The target is the HD domain of the chloroplastic GTP diphosphokinase CRSH2 from Oryza sativa subsp. japonica.

Target sequence: SLARALIVAASLADLQMDAEVISAGIVRQAMDAGAVAMADAEAQLGPGAAALLLESLDVKNAPSRVDVADEEAASAVRNRILSGYDVRAVILELAIRLDAM

Starting minibinder sequence: PTLEEKREEVKRDVKDLRLGIKFLANAAENGDVSDTNKNAIKKLFKKAAKKAKYLFEKYGIDFKVEEERIKELGEEVKKL

Co-folded model of the target and the binder:
Amino acid sequence: SLARALIVAASLADLQMDAEVISAGIVRQAMDAGAVAMADAEAQLGPGAAALLLESLDVKNAPSRVDVADEEAASAVRNRILSGYDVRAVILELAIRLDAM
Amino acid sequence: PTLEEKREEVKRDVKDLRLGIKFLANAAENGDVSDTNKNAIKKLFKKAAKKAKYLFEKYGIDFKVEEERIKELGEEVKKL
């Protein structure tokens, strides 16, 4: 919703994230609400922000969401997967997660 | 949804959050991130610590392990 997009934008600005991250976060909330399709989101964003949007979704959907009882093993798997993404995309997804909790 | 159902959902979300925080903590420690990103990670961890207290009080979910790691990273960031 609009309210969640504003909350996420404010959170990212508070983290002093750049305009690409903030733009990706706002559009991500519109997508999550069903207001914007993926292709339209990519077209509205510049290439940097679009890449952050896509990577944040990959971070959200990472395999570590499976129930793994051993936290150390789960951490190792997630670290290996996440090492391939822009750190800003990981920051973006975690900020969204914290705001939603 | 019942309180118990909500609590279980939050527990899974917290587990994912803790793993992401551990990843960012390792990235900041290894020096693979810019100063701007280190600052953002530090601020994000402060927000996570506040959320952990709220979640512990509301749902009885232990987030304290990550609070200790957040404090350790804060000390390392001060050195930079």

Every structure and binding outcome described here is computed rather than measured.

## Round 1: I21K+N26R

On the binder's first helix, I21 grazes target L94 and N26 grazes target N79. The variant's predicted interaction loses strength against the starting design, which remains the template, the design on which swaps are made.

Both new side chains still only brush their neighbours, while packing on target I91 and L98 and a hydrogen bond to target Q16 are lost elsewhere. Neither swap can be blamed alone.

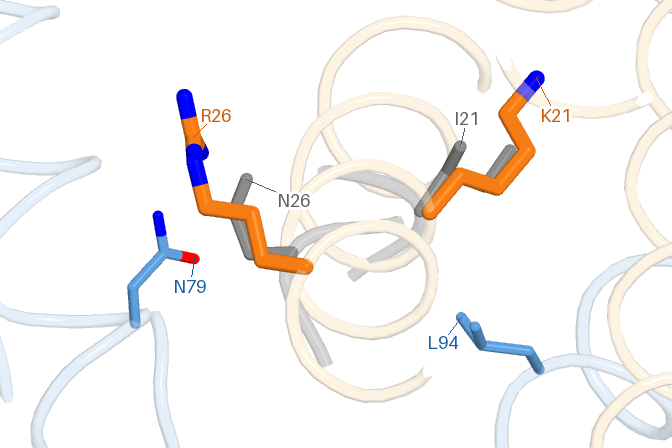
I21K+N26R beside target N79 and L94, with old side chains gray, new ones orange and target residues blue. The close-ups each come from a single predicted structure, whose polar contacts are dashed; only those that persist from model to model count as bonds in the text.

## Round 2: L24R

Binder L24, on helix 1, rests against target V90, I91 and L94. With arginine there, the prediction is far worse than for the template, and the swap is dropped.

The variant cannot be placed reliably on the target. A likely reason is that this hydrophobic patch offers little compensation for burying a charge.

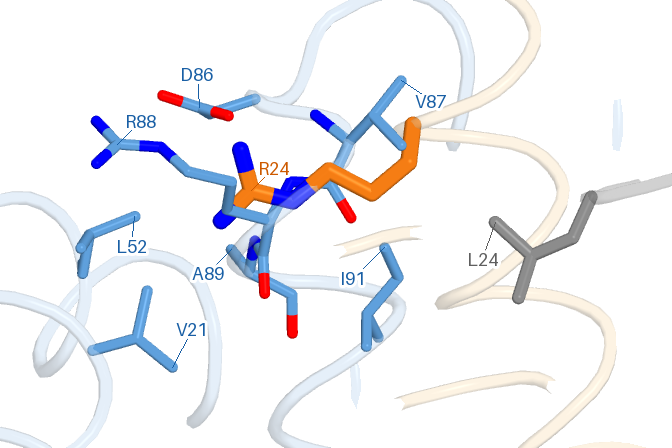
L24R laid onto the template's pose, near target D86, V87, R88 and I91.

## Round 3: L24W+I41M

Binder L24 covers that same patch, and I41 on helix 2 also meets target I91. Versus the template, the pair is predicted to bind about equally well and is not kept.

W24 lies against target V87, V90 and I91, while M41 reaches target L94. The patch seems to accept different shapes if they stay hydrophobic.

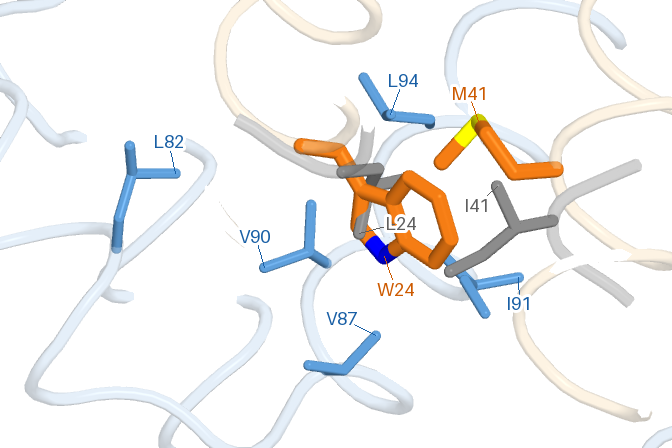
L24W+I41M with target V87, V90, I91 and L94.

## Round 4: G20Q

Binder G20, on helix 1, has no side chain and scarcely reaches target L94. The modelled interaction gains strength, and the G20Q variant becomes the template.

Q20 now presses against target L94, although binder L24 lets go of that residue. Glutamine may fill a gap in this pose, and it also favors a helix more than glycine does.

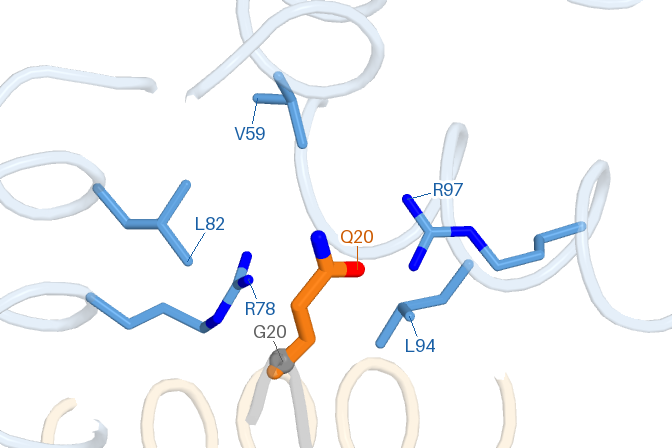
G20Q among target R78, L82, L94 and R97.

## Round 5: E72A

Binder E72 sits on helix 3 with no lasting target contact. The computed result is about equivalent, so the template stands.

Alanine makes no steady contact either, which probably explains why this charge is dispensable.

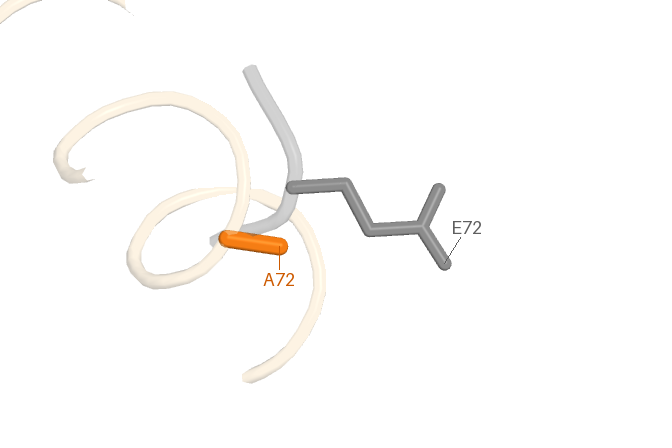
E72A, with no target residue close enough to draw.

## Round 6: F23Q

Binder F23, on helix 1, lies against target N79, L82 and S83. Versus the template, F23Q is predicted to bind far worse and is discarded.

No dependable bound arrangement emerges. The polar amide may be a poor partner for the nonpolar side chain of target L82.

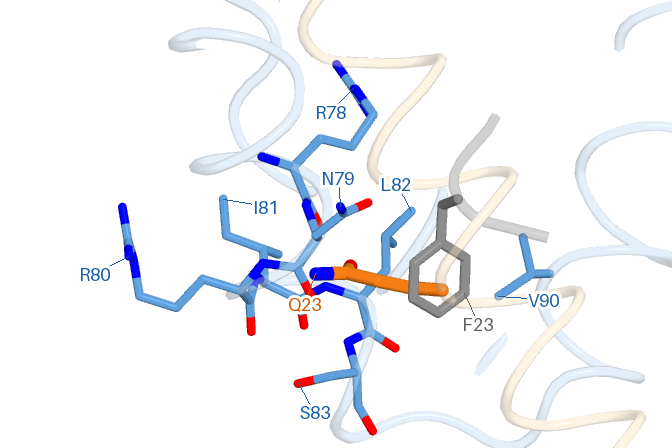
F23Q laid onto the template's pose, near target N79, L82, S83 and V90.

## Round 7: A27T+R69H

Binder A27 on helix 1 has no steady partner, while R69 on helix 3 forms a salt bridge with target E71. The predicted interaction roughly keeps the template's strength, and neither swap is retained.

T27 just brushes target V87, and H69 gives up the bridge. That ion pair appears to add little, as is common where water competes for the charges.

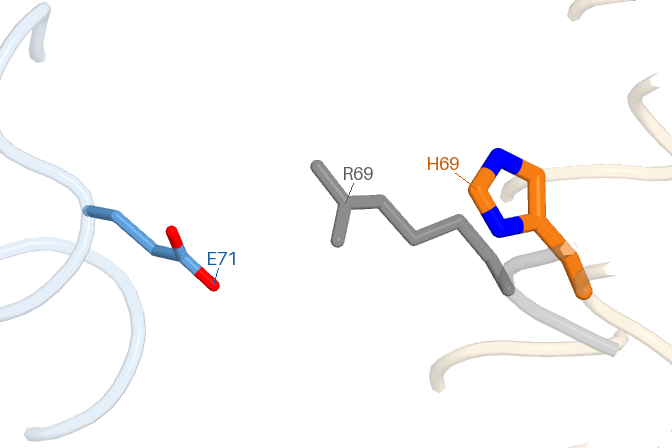
R69H beside target E71.

## Round 8: K15N

Binder K15, on helix 1, leans on target E71. The prediction comes out about level, leaving the template unchanged.

Asparagine is shorter and holds no steady contact, while packing elsewhere shifts with both gains and losses. Again, a single contact with target E71 seems expendable.

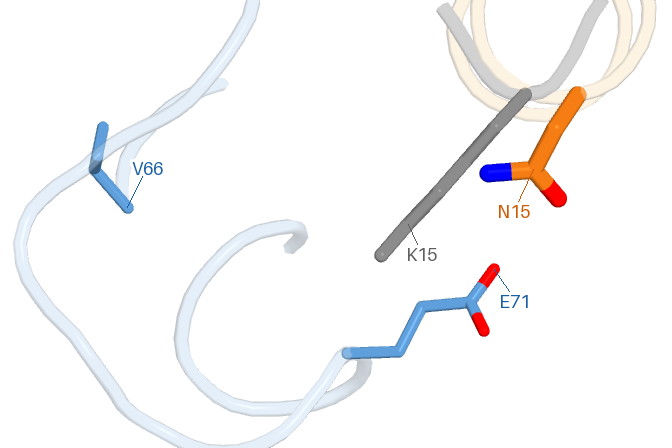
K15N with target V66 and E71.

## Round 9: F23Y

This swap adds a hydroxyl to binder F23, whose ring touches target N79, L82 and S83. The variant is expected to bind far worse than the template and is set aside.

Its position on the target is too uncertain to read contacts from. Tyrosine and glutamine both bring a polar tip, suggesting that this site has no suitable hydrogen-bond partner for one. The longer tyrosine may also be crowded.

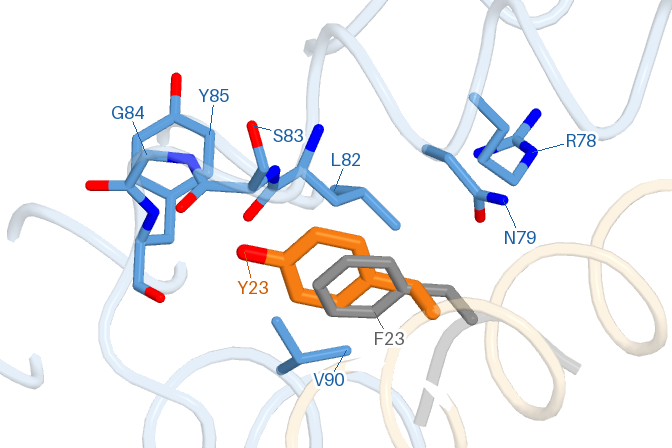
F23Y laid onto the template's pose, near target N79, L82, S83 and Y85.

## Round 10: Q20G+F23A

Binder Q20 rests on target L94, and F23 on target N79, L82 and S83. The variant's predicted interaction gains strength over the template, and both swaps are carried forward.

A23 still meets target N79 and L82, while G20 grazes target L82 and L94. Further along helix 1, R12 gains contact with target V66, K15 hydrogen-bonds to that valine's backbone, and D13 reaches target M101. A small nonpolar residue at position 23 may let the whole helix settle more closely.

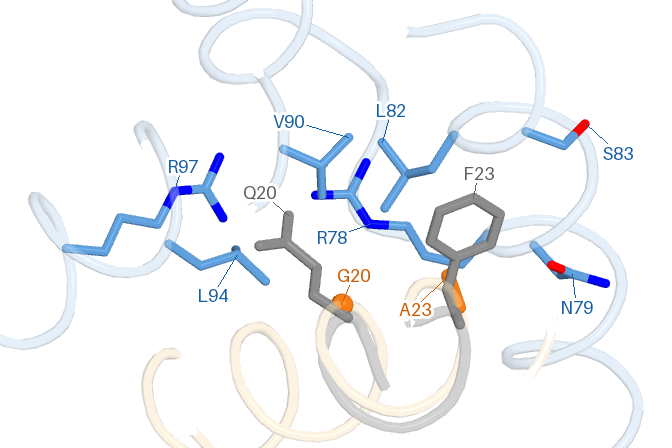
Q20G+F23A among target N79, L82, S83 and L94.

## Round 11: L44M

Binder L44, on helix 2, touches target L94. Methionine computes as about equivalent, so the template keeps leucine.

M44 spreads over target I91, L94 and A95, but binder I41 loses its hold on I91. One hydrophobic contact appears to be traded for another.

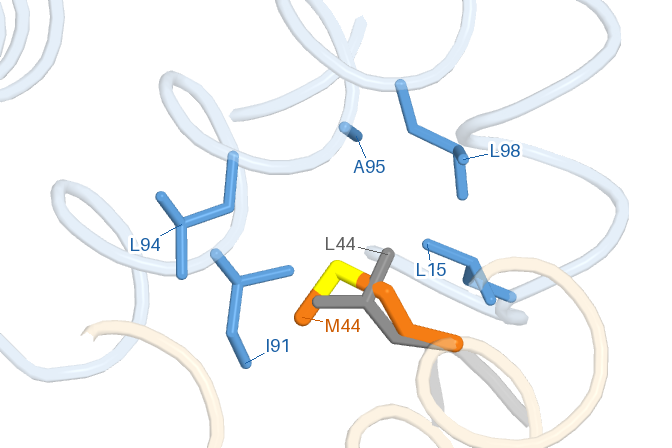
L44M with target L15, I91, L94, A95 and L98.

## Round 12: L17V

Binder L17, on helix 1, nestles against target L94, L98 and M101. Versus the template, L17V is predicted to bind about equally well and is not adopted.

The shorter valine touches target R97 and L98. Helix 2 gains some packing and loses some, so this nonpolar surface seems able to absorb a modest change in size.

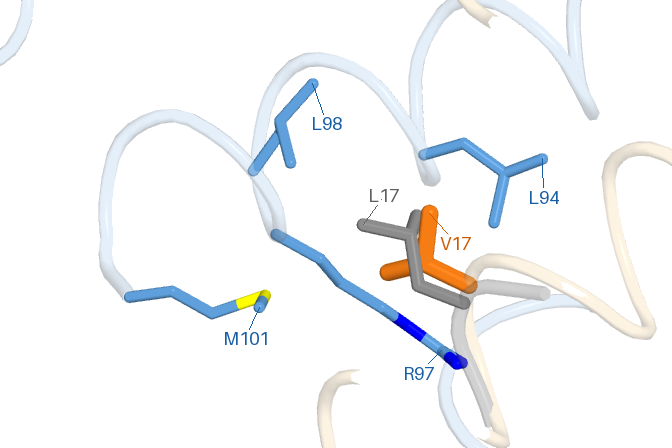
L17V beside target L94, R97, L98 and M101.

## Round 13: A27L

In the present template, binder A27 lightly brushes target V87. The leucine variant's modelled interaction holds about the same strength, and alanine stays.

L27 reaches target S83 and V87. The added contacts bring no clear predicted benefit, and the structure does not show why.

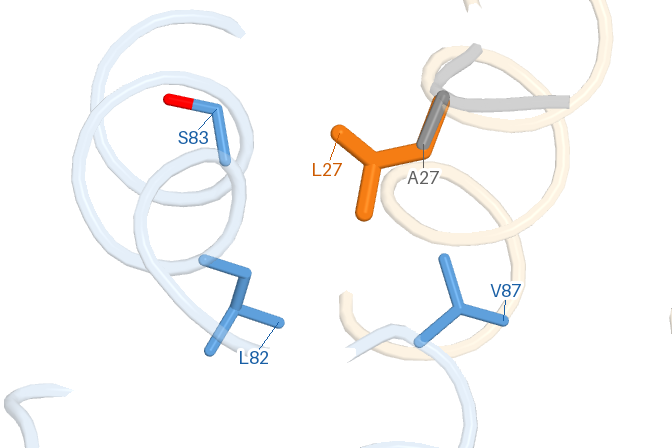
A27L with target L82, S83 and V87.

## Round 14: D16G+R69K

Binder D16, on helix 1, touches target V66 and forms salt bridges with target R78 and R97. Binder R69 rests against target E71. The prediction for the pair is worse, and the template is retained.

G16 loses the bridges and only skims target R97, K69 has no steady partner, and binder R12 and K15 release target V66. Removing a carboxylate paired with the arginines is the likelier cause, though this round alone cannot separate the swaps.

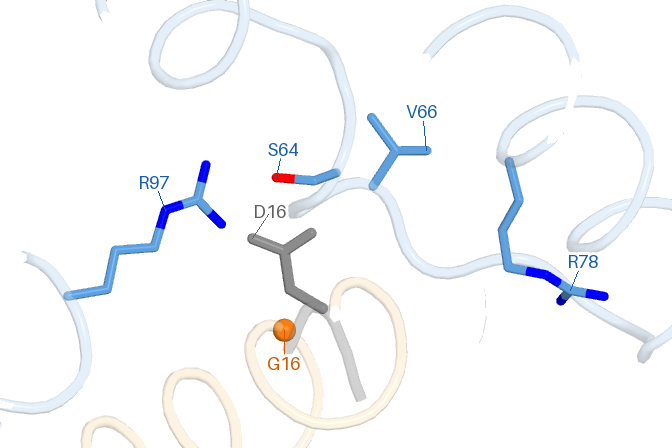
D16G among target S64, V66, R78 and R97.

## Round 15: N37M

Binder N37, on helix 2, lies against target V87 and I91. N37M is expected to bind about as well as the template and is not carried forward.

Methionine contacts target M17, V87 and R88, while both position 37 and binder I41 leave target I91. Gains and losses plausibly cancel.

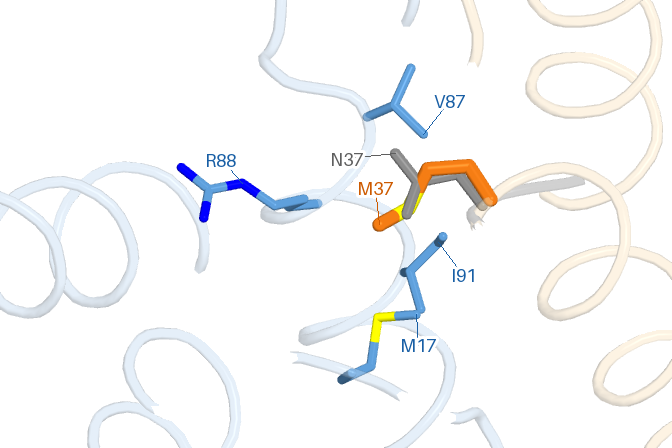
N37M with target M17, V87, R88 and I91.

## Round 16: R69K

Binder R69, which leans on target E71, now changes alone. The predicted interaction keeps roughly the strength of the template, which stays in place.

K69 touches target E71 and forms a salt bridge with it. Since lysine is tolerated by itself, the loss in round 14 points to D16G, through the missing bridges or a more flexible helix.

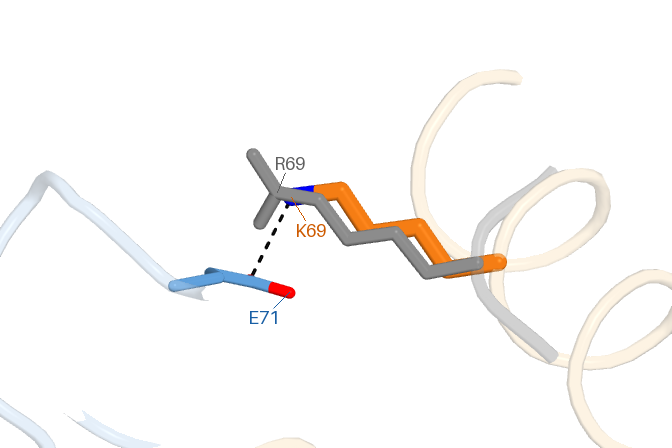
R69K beside target E71.

## Round 17: L19F

Binder L19, on helix 1, touches target S75. The computed outcome is about level with the template, so leucine remains.

The ring spans target V66, E71, A74, S75 and R78, but binder K15 loses a hydrogen bond to the backbone of target V68, and binder K22 leaves target S75. The broader packing may come at its neighbours' expense.

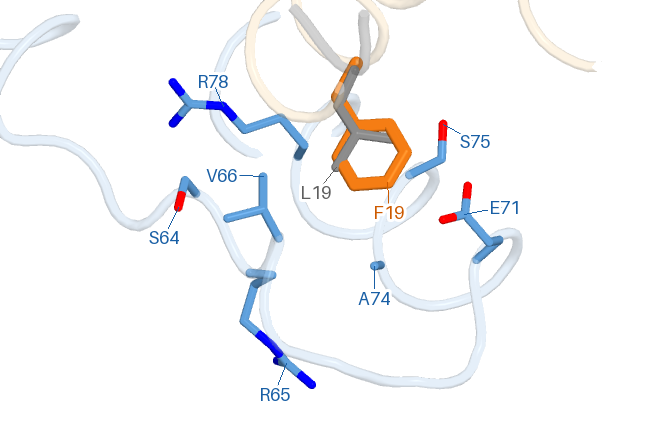
L19F among target V66, E71, A74, S75 and R78.

## Round 18: R12V+K47H

Binder R12 rests on target V66, while K47 on helix 2 forms a salt bridge with target D14 and touches target L98. Versus the template, the pair is predicted to bind about equally well and is not kept.

V12 only grazes target V66, and H47 hydrogen-bonds to target D14. That bond may partly stand in for the salt bridge.

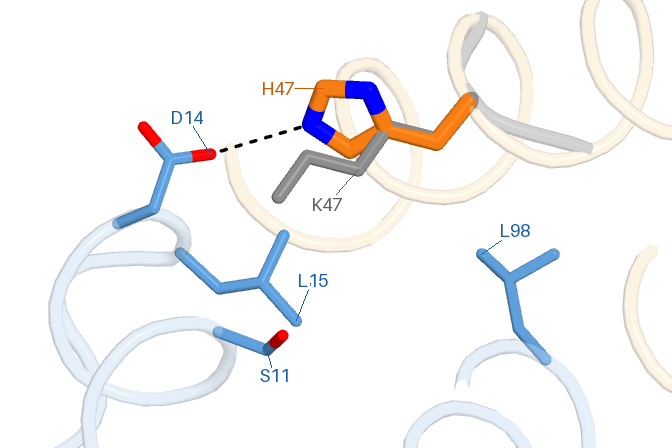
K47H with target S11, D14, L15 and L98.

## What the target asks of a binder

The best design overall comes from round 10: PTLEEKREEVKRDVKDLRLGIKALANAAENGDVSDTNKNAIKKLFKKAAKKAKYLFEKYGIDFKVEEERIKELGEEVKKL

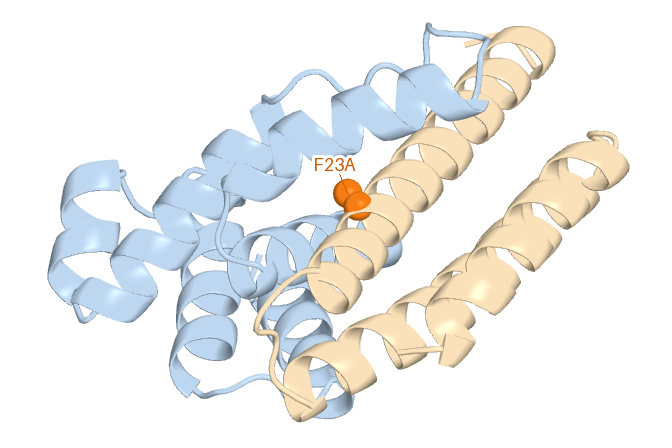
The final complex, with the target pale blue, the binder pale orange and the side chain changed from the start, F23A, as orange spheres.

This design has a confidently modelled interface and is predicted to bind far better than the start. Because Q20G restores the original glycine, F23A is the only net change and accounts for that gain. Glutamine at position 20 helps alongside F23 but is untested with A23.

The predictions favor an interface led by binder helix 1. Position 23, facing target N79 and L82, does best with a small nonpolar side chain. Position 24 calls for a hydrophobic one against target V87, V90, I91 and L94, and position 16 appears to need its aspartate to pair with target R78 and R97. Binder positions 17, 41 and 44 extend the packing along the target from I91 to M101 and accept the hydrophobic replacements tried.

Larger side chains at binder positions 19, 27 and 37 bring no clear predicted gain, and the charged positions 12, 15, 47, 69 and 72 tolerate change. The predictions argue most strongly against a polar tip at 23 or arginine at 24, and also against glycine at 16 and the I21K+N26R pair.